# Side-chain edits in a nanobody designed against holo-[acyl-carrier-protein] synthase

The target was holo-[acyl-carrier-protein] synthase.

Target sequence: MITGIGIDITELDRVEKHVDDDVFIRRVLTPEERECFSSLSRKRKVEFLAGRFSAKEAYAKARGTGIGADVSFQDVTVLNDPEGRPFLKKTDIQNERVHLSITHTDRSAAAFCVIESLSC

Starting nanobody, numbered sequentially along the chain: EVQLVESGGGLVQPGRSLTLSCAASGFTVSTMTMTWYRQAPGKQRELVAFIFKRVTYYADSVKGRFTISRDNAKNSIYLQMNSLRPEDTALYYCAAHPFGPYPGRRSTQYWGQGTQVTVSS

The two are predicted to dock like this:
Amino acid sequence: MITGIGIDITELDRVEKHVDDDVFIRRVLTPEERECFSSLSRKRKVEFLAGRFSAKEAYAKARGTGIGADVSFQDVTVLNDPEGRPFLKKTDIQNERVHLSITHTDRSAAAFCVIESLSC
Amino acid sequence: EVQLVESGGGLVQPGRSLTLSCAASGFTVSTMTMTWYRQAPGKQRELVAFIFKRVTYYADSVKGRFTISRDNAKNSIYLQMNSLRPEDTALYYCAAHPFGPYPGRRSTQYWGQGTQVTVSS
């Protein structure tokens, strides 16, 4: 049963202002996400950061909550598998699956999140 | 030339353990996303685990039972498989991706030939 749906769009040029801002990066990205972020080119860093920001906002919308301060961003880790597909790593909520899609154009990143309950 | 050689497969009883190895040549494993995949007869290939820098991932079906590791000195990765079940029976592949696990990126993958794991009474 689907229990929540969320979507978010983020402009890349707004994120680009923060791509060298360590305070912002540490607030939005978890340690594991920063491991992946640090080795990217500048263009890829902007896409990554915008994509993660949108993904976490979409997830929060799907749960029916907003993203709070640093705790909310740090409670959600979004990684990609080797094929490039996004997934949410580790959730403490049993009997839920989180489905995630992330895309971008040359100007925007967007994320879509569906939360599915595996129980009745 | 790039080469990945898997070893350590075999026939084991349910509940036992097995360690798979993947030796790499032609590149350095620490610079790559290193991945274990498996494919059972008649099924699609599935991702089992990957390691990139300090980031690890496990499929839900193996989480808590399997552990991926990397030995940079031997230029190798391993898959420790504990509490094996019949549904773990598959051909296990090692793969390498030249780039990290990033959004939308499709990269040339290097594949090993696979090592068979059979879990049966």
């Amino acid at each position: 049963m689907i229990t929540g749906i969320g979507i978010d769009i983020t402009e890349l040029d707004r994120v680009e202002k923060h791509v060298d801002d360590d305070v912002f990066i540490r607030r939005v990205l978890t340690p594991e996400e920063r491991e992946c972020f640090s080795s990217l080119s500048r263009k890829r860093k902007v896409e990554f950061l915008a994509g993660r920001f949108s993904a976490k906002e979409a997830y929060a919308k799907a749960r029916g909550t907003g993203i709070g301060a640093d705790v909310s961003f740090q409670d959600v880790t979004v990684l990609n598998d080797p094929e490039g597909r996004p997934f949410l790593k580790k959730t403490d909520i049993q009997n839920e699956r989180v489905h995630l899609s992330i895309t971008h154009t040359d100007r925007s990143a967007a994320a879509f999140c569906v939360i599915e309950s595996l129980s009745c | 030339e790039v080469q990945l050689v898997e070893s350590g497969g075999g026939l084991v009883q349910p509940g036992r353990s097995l360690t798979l190895s993947c030796a790499a040549s032609g590149f350095t494993v620490s610079t790559m996303t290193m991945t274990w995949y498996r494919q059972a007869p008649g099924k699609q290939r599935e991702l089992v685990a990957f390691i990139f820098k300090r980031v690890t991932y496990y499929a839900d079906s193996v989480k808590g039972r399997f552990t991926i590791s990397r030995d940079n000195a031997k230029n190798s990765i391993y898959l420790q498989m504990n509490s094996l079940r019949p549904e773990d029976t598959a051909l296990y592949y090692c793969a390498a991706h030249p780039f990290g696990p990033y959004p939308g990126r499709r990269s040339t993958q290097y594949w090993g030939q696979g090592t068979q794991v059979t879990v049966s009474s």

All structures and outcomes here came from computation, and none was measured in an experiment.

1. The first candidate carried G100L in the binder's CDR3, where Gly100 had no consistent contact with the target. With this edit, the target was predicted to be held far more tightly. Leu100 lay against target Glu83 and the pose shifted. Binder Phe52 reached target Ser39, and binder Phe99 met target Cys36 and Leu40, while binder Tyr102 and Thr33 left target Cys36 and Pro82, respectively. The gain probably reflected this rearrangement as well as the added side chain. This candidate became the template, the design on which further edits were made.

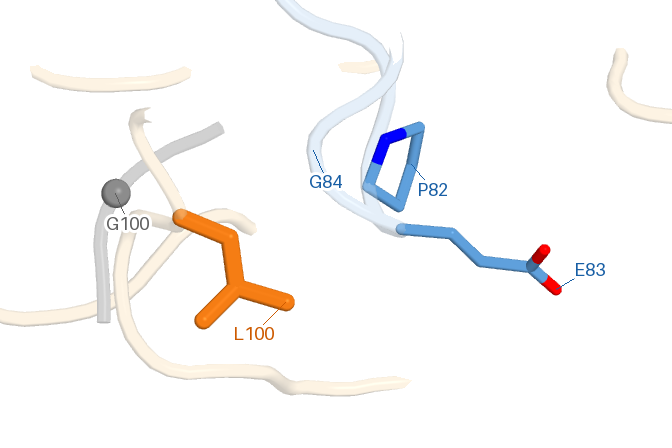
G100L near target Pro82, Glu83 and Gly84, with the old binder laid onto the new pose, the old residue gray, the new one orange and the target's residues blue. Only one of the repeated predictions is pictured each time, with dashes for its possible hydrogen bonds; the text counts only contacts that most of the models share.

2. F50Q and P103N came together. In CDR2, Phe50 had rested on target Asp81, Pro82 and Phe87, and in CDR3, Pro103 had met target Gly84 and Arg85. Following these edits, the target was expected to be bound far worse than by the template. No reliable pose emerged. Two flexible amides may have been poor substitutes for nonpolar rings, but their effects could not be separated.

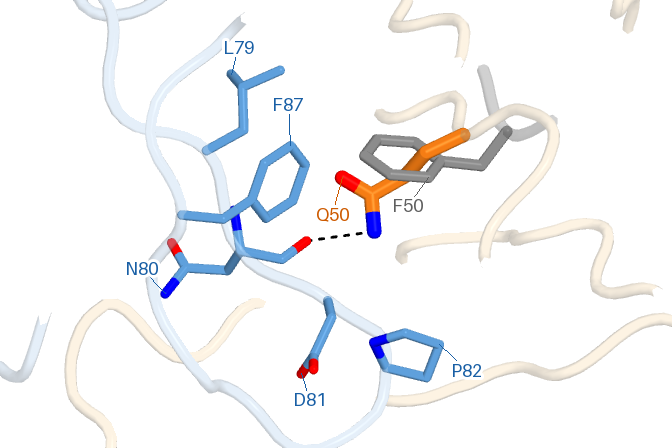
F50Q with target Leu79, Asn80, Asp81, Pro82 and Phe87.

3. F52S replaced a CDR2 phenylalanine that touched Cys36 and Ser39 on a target helix. For the binder carrying it, the modelled association was strongly disfavored relative to the template. The binder could not be placed with confidence. Serine was presumably too small to cover the surface that the ring had occupied.

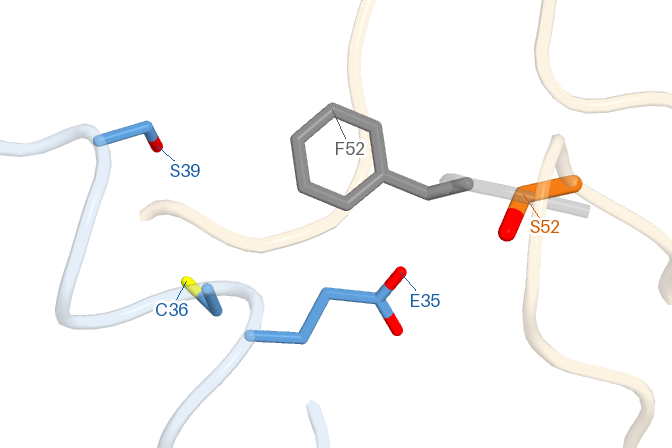
F52S beside target Glu35, Cys36 and Ser39.

4. L100R changed the CDR3 leucine lying against target Glu83. Were it adopted, the predictions said, the target would be held about equally tightly. Arg100 kept that contact and added a salt bridge, and binder Gln109 gained a hydrogen bond to the same glutamate. The cost of stripping water from these groups may have offset the new bonds. The template kept Leu100.

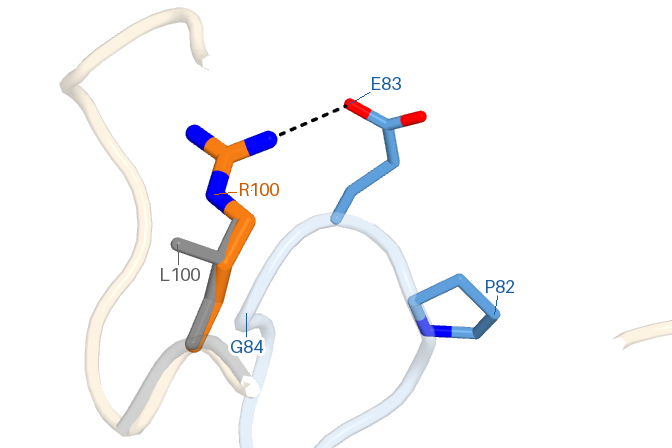
L100R beside target Pro82, Glu83 and Gly84.

5. F52I and F99G removed two rings. Binder Phe52 had touched target Cys36 and Ser39, while Phe99 in CDR3 had touched target Cys36, Leu40 and Asn80. Following the pair, predicted binding was far worse than the template's. There was no dependable pose to inspect. Uncovering the patch around target Cys36 was a plausible cause, and glycine may also have loosened the loop, but neither edit could be singled out.

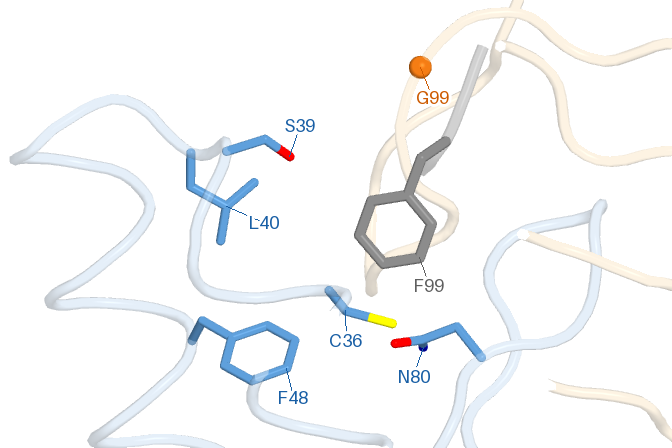
F99G with target Cys36, Ser39, Leu40, Phe48 and Asn80.

6. Y57F took the hydroxyl off a CDR2 tyrosine that leaned on target Phe87. For this binder, the computed association was on par with the template. Phe57 leaned on the same ring, although binder Thr35 lost touch with target Pro82. The hydroxyl seemed to contribute little, and the edit was not kept.

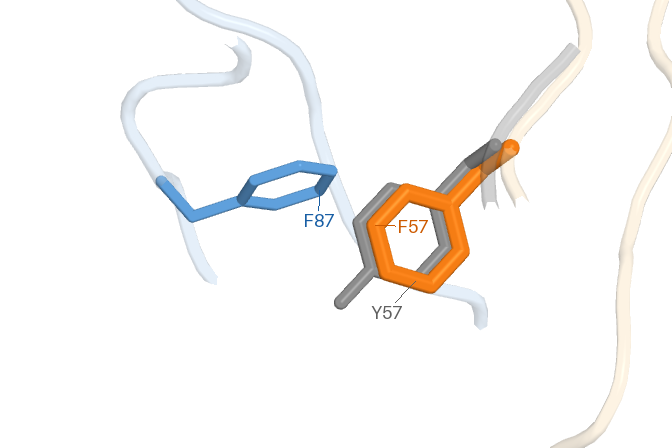
Y57F next to target Phe87.

7. Y57H was paired with G104R. Binder Tyr57 had sat against target Phe87, and Gly104 in CDR3 had only grazed target Glu83. With both adopted, the target was expected to be held more tightly. His57 preserved the ring contact, while Arg104 lay close to target Arg44. Like charges normally repel, so the contacts did not explain the gain, and neither edit could take the credit alone. Both entered the template.

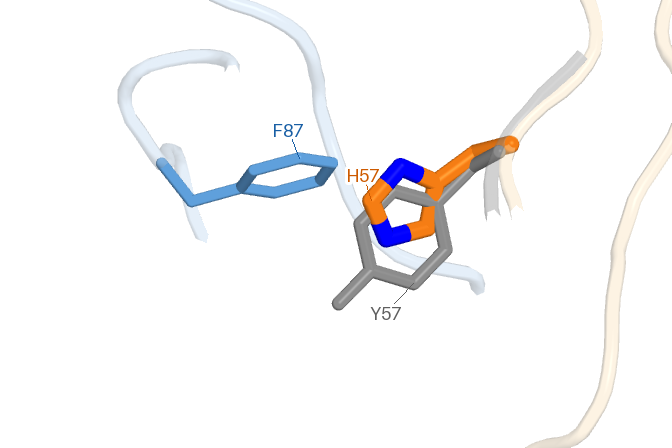
Y57H next to target Phe87.

8. V55Y enlarged a CDR2 valine nestled among target Glu32, Glu35 and Leu79. Following this edit, the target was predicted to be bound far worse than by the template. Tyr55 touched target Cys36 and Leu79 but left both glutamates. Binder Lys53 lost its hydrogen bonds to the target's Glu35 backbone and Ser38, although binder Thr33 regained target Pro82. The ring was probably too bulky to let CDR2 sit properly against the helix.

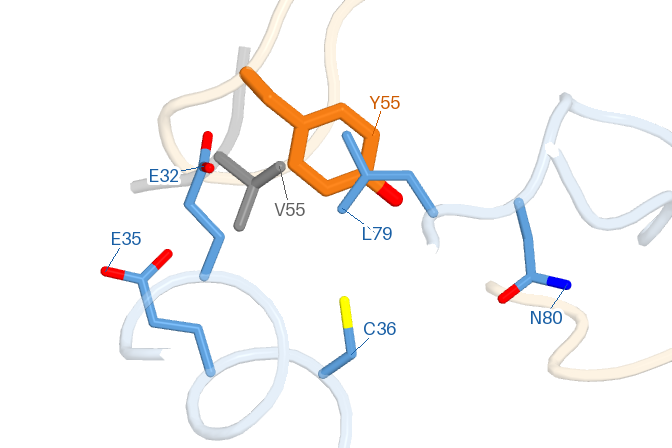
V55Y among target Glu32, Glu35, Cys36 and Leu79.

9. F52Q put an amide in place of binder Phe52, which in this template touched target Cys36. For the resulting binder, the modelled association was heavily disfavored. Gln52 hydrogen-bonded to the backbone of target Asn80 but gave up Cys36. Binder Lys53 again lost its bonds to the helix, and binder Phe99 left target Leu40. New contacts elsewhere, including binder Pro101 with target Phe48, apparently could not make up for the missing ring.

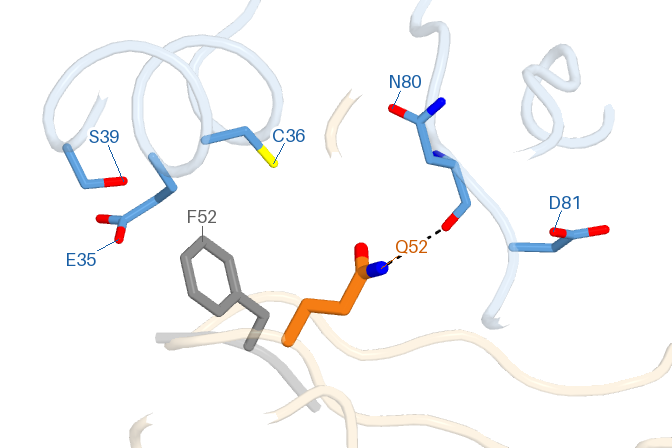
F52Q with target Glu35, Cys36, Ser39, Asn80 and Asp81.

10. P103Q and R104Y altered neighbors in CDR3. Pro103 had lain against target Gly84 and Arg85, and Arg104 near target Arg44. Were they adopted, the target would be held more weakly, according to the prediction. Tyr104 covered target Gly84, Arg85 and Pro86, but Gln103 only brushed the surface. Binder Leu100 left target Glu83, and binder Pro101 lost its backbone hydrogen bond to target Asn80 while reaching Phe48. The pair may have reshaped the loop at a cost that outweighed any relief from charge repulsion.

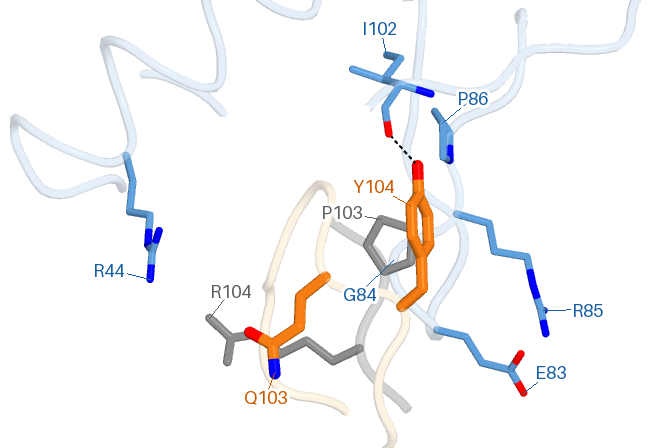
P103Q and R104Y with target Arg44, Glu83, Gly84, Arg85 and Pro86.

11. T35W came with P103D. Thr35 in CDR1 had touched target Pro82, and binder Pro103 had met Gly84 and Arg85 just along the target chain. Following these edits, computed binding was far worse than the template's. No trustworthy pose was found. Tryptophan might have crowded target Pro82, or aspartate might have unsettled CDR3 and repelled target Glu83.

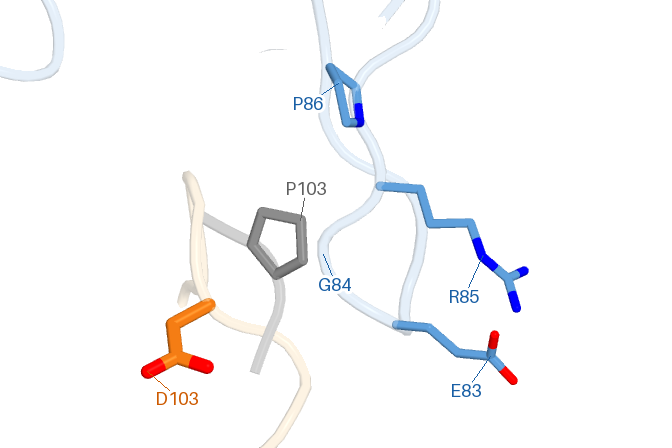
P103D with target Glu83, Gly84, Arg85 and Pro86.

12. F52V placed a small branched side chain where binder Phe52 had met target Cys36. For the binder carrying it, the predicted association was strongly disfavored relative to the template. Val52 made no lasting contact, and binder Lys53 traded its hydrogen bonds with target Glu35 and Ser38 for one with Ser39. Together with the other replacements here, this suggested that the site needed the ring's reach and broad face, beyond simple hydrophobicity.

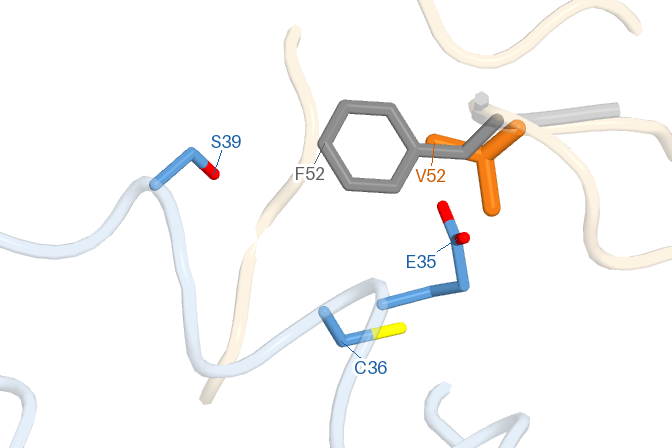
F52V beside target Glu35, Cys36 and Ser39.

13. H97R changed a CDR3 histidine that rested on target Pro82 and hydrogen-bonded to its backbone. With arginine adopted, the target was predicted to be held more tightly. Arg97 kept both interactions, and binder Thr33 joined the residues around that proline. The longer, more flexible donor may have reached the backbone carbonyl more comfortably, letting CDR1 settle closer. This candidate became the template.

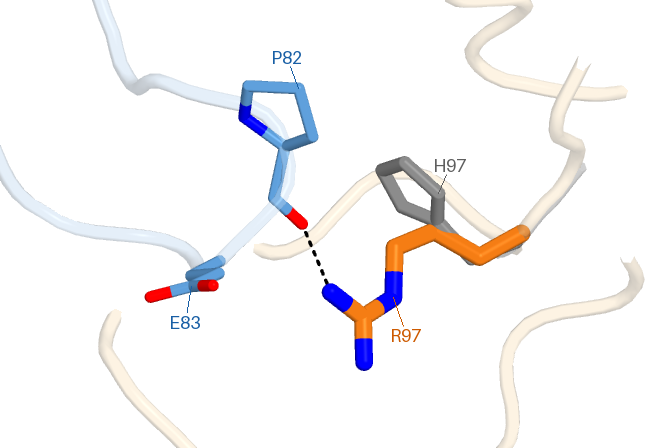
H97R beside target Pro82 and Glu83.

14. Y102H shortened a CDR3 tyrosine that lay along target Arg44 and hydrogen-bonded to it. Following the edit, the target was expected to be bound worse than by the template. His102 scarcely reached the arginine. Binder Leu100 picked up contacts with target Leu40 and Arg44, but binder Arg97 lost its hold on target Pro82, and framework Asp60 lost a salt bridge to target Lys90. Tyrosine's length probably helped to keep the wider interface aligned.

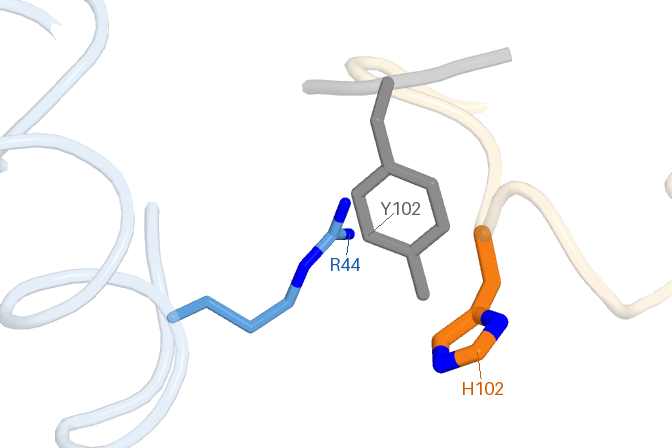
Y102H near target Arg44, with the old binder laid onto the new pose.

15. P101G removed a CDR3 proline that touched target Leu40 and made a backbone hydrogen bond to target Asn80. For this binder, the computed association was disfavored relative to the template. Gly101 retained the hydrogen bond but not the leucine contact. Lost nonpolar surface and a floppier loop were both likely costs.

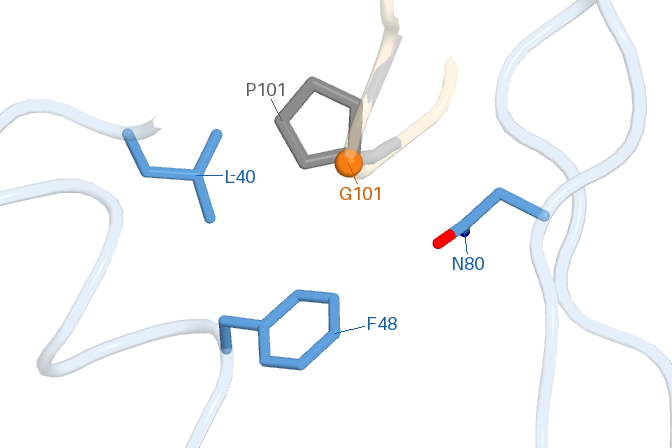
P101G with target Leu40, Phe48 and Asn80.

16. K53R exchanged one positive residue for another in CDR2, where Lys53 had hydrogen-bonded to the target's Glu35 backbone and Ser38. Were it adopted, the target would be held about as tightly, by prediction. Arg53 kept both bonds, lay against target Glu35 and Ser39, and formed a salt bridge with that glutamate. Binder Arg54 already paired with it, so another positive partner perhaps added little. The template kept Lys53.

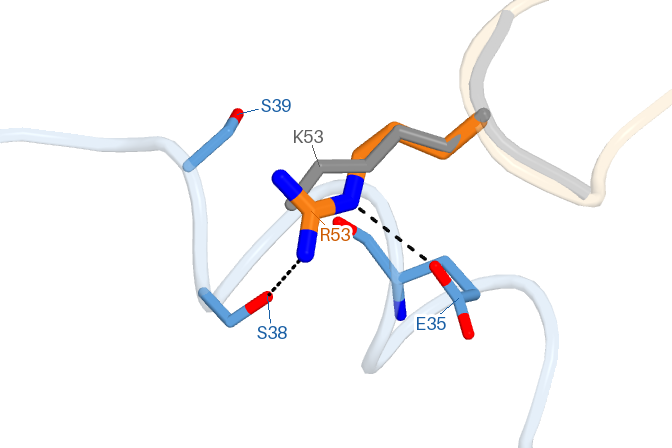
K53R beside target Glu35, Ser38 and Ser39.

17. V55I was combined with R97N. Binder Val55 had contacted target Glu32, Glu35 and Leu79, and binder Arg97 had both touched and hydrogen-bonded to target Pro82. Following the pair, modelled binding was far worse than the template's. Ile55 kept valine's partners, whereas Asn97 kept only the hydrogen bond. Binder Phe52 left target Ser39, and the bridge from binder Asp60 to target Lys90 broke. Thinner coverage of target Pro82 was a plausible cause, though isoleucine's extra bulk could not be excluded.

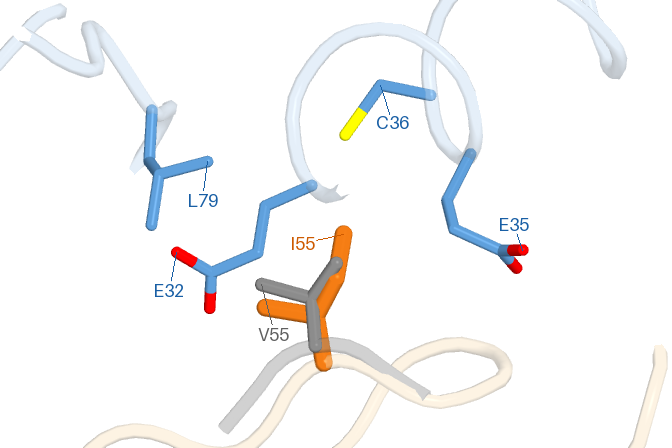
V55I among target Glu32, Glu35, Cys36 and Leu79.

18. K53Y and R54D replaced adjacent positive residues in CDR2. Lys53 had hydrogen-bonded to target Glu35 and Ser38, and Arg54 had formed a salt bridge with that glutamate. For the binder carrying both edits, the predicted association was disfavored relative to the template. Tyr53 lay against target Glu35 and Ser39 without lysine's bonds. Asp54 made a backbone hydrogen bond to the glutamate but brought a negative charge beside it, and binder Asp60 again lost target Lys90. Repulsion and lost polar bonds probably shared the blame.

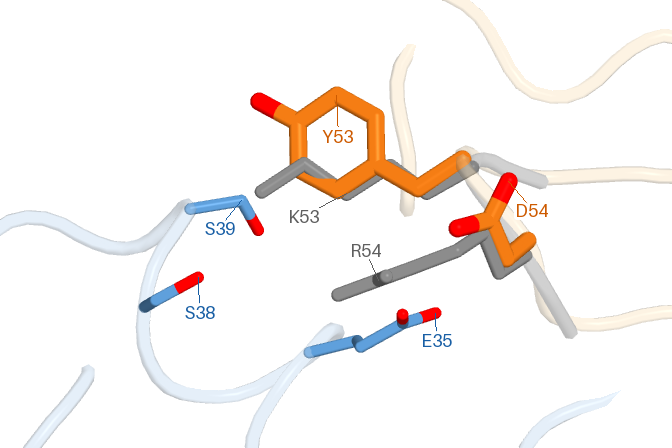
K53Y and R54D beside target Glu35, Ser38 and Ser39.

The best design overall was candidate 13, which carried G100L, Y57H, G104R and H97R. Its interface was modelled with confidence, and it was predicted to bind far better than the starting nanobody.

Final sequence: EVQLVESGGGLVQPGRSLTLSCAASGFTVSTMTMTWYRQAPGKQRELVAFIFKRVTHYADSVKGRFTISRDNAKNSIYLQMNSLRPEDTALYYCAARPFLPYPRRRSTQYWGQGTQVTVSS

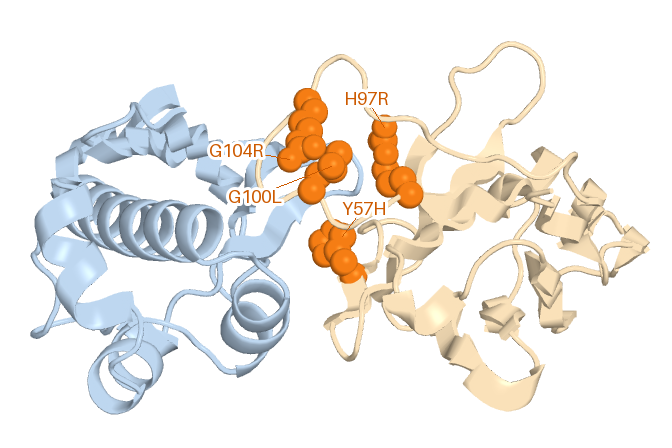
The final complex, with the target pale blue, the binder pale orange and the side chains that differ from the start as orange spheres.

The predictions favored a binder that covered two patches on this target. At the helix around target Cys36, they wanted phenylalanine at binder position 52, where every replacement tried fared far worse, with Phe99 and Pro101 covering the surface toward target Leu40. They also preferred compact valine at binder position 55 and positive hydrogen-bond donors at 53 and 54, facing target Glu35.

The other patch centered on target Pro82, which binder Thr33, Thr35, Leu47, Phe50 and Arg97 surrounded. Here the predictions favored arginine over histidine at binder position 97, and a substantial side chain at 100, either leucine or arginine, against target Glu83. Each ring tried at binder position 57 kept its contact with target Phe87. Elsewhere in CDR3, tyrosine at 102 suited target Arg44, and proline appeared preferable at 103, although it was only ever changed alongside another residue.

The things to avoid, by these predictions, were smaller side chains at binder positions 52, 101 and 102, a bulky ring at 55, and probably a negative charge near target Glu35. Extra salt bridges alone brought no clear predicted gain.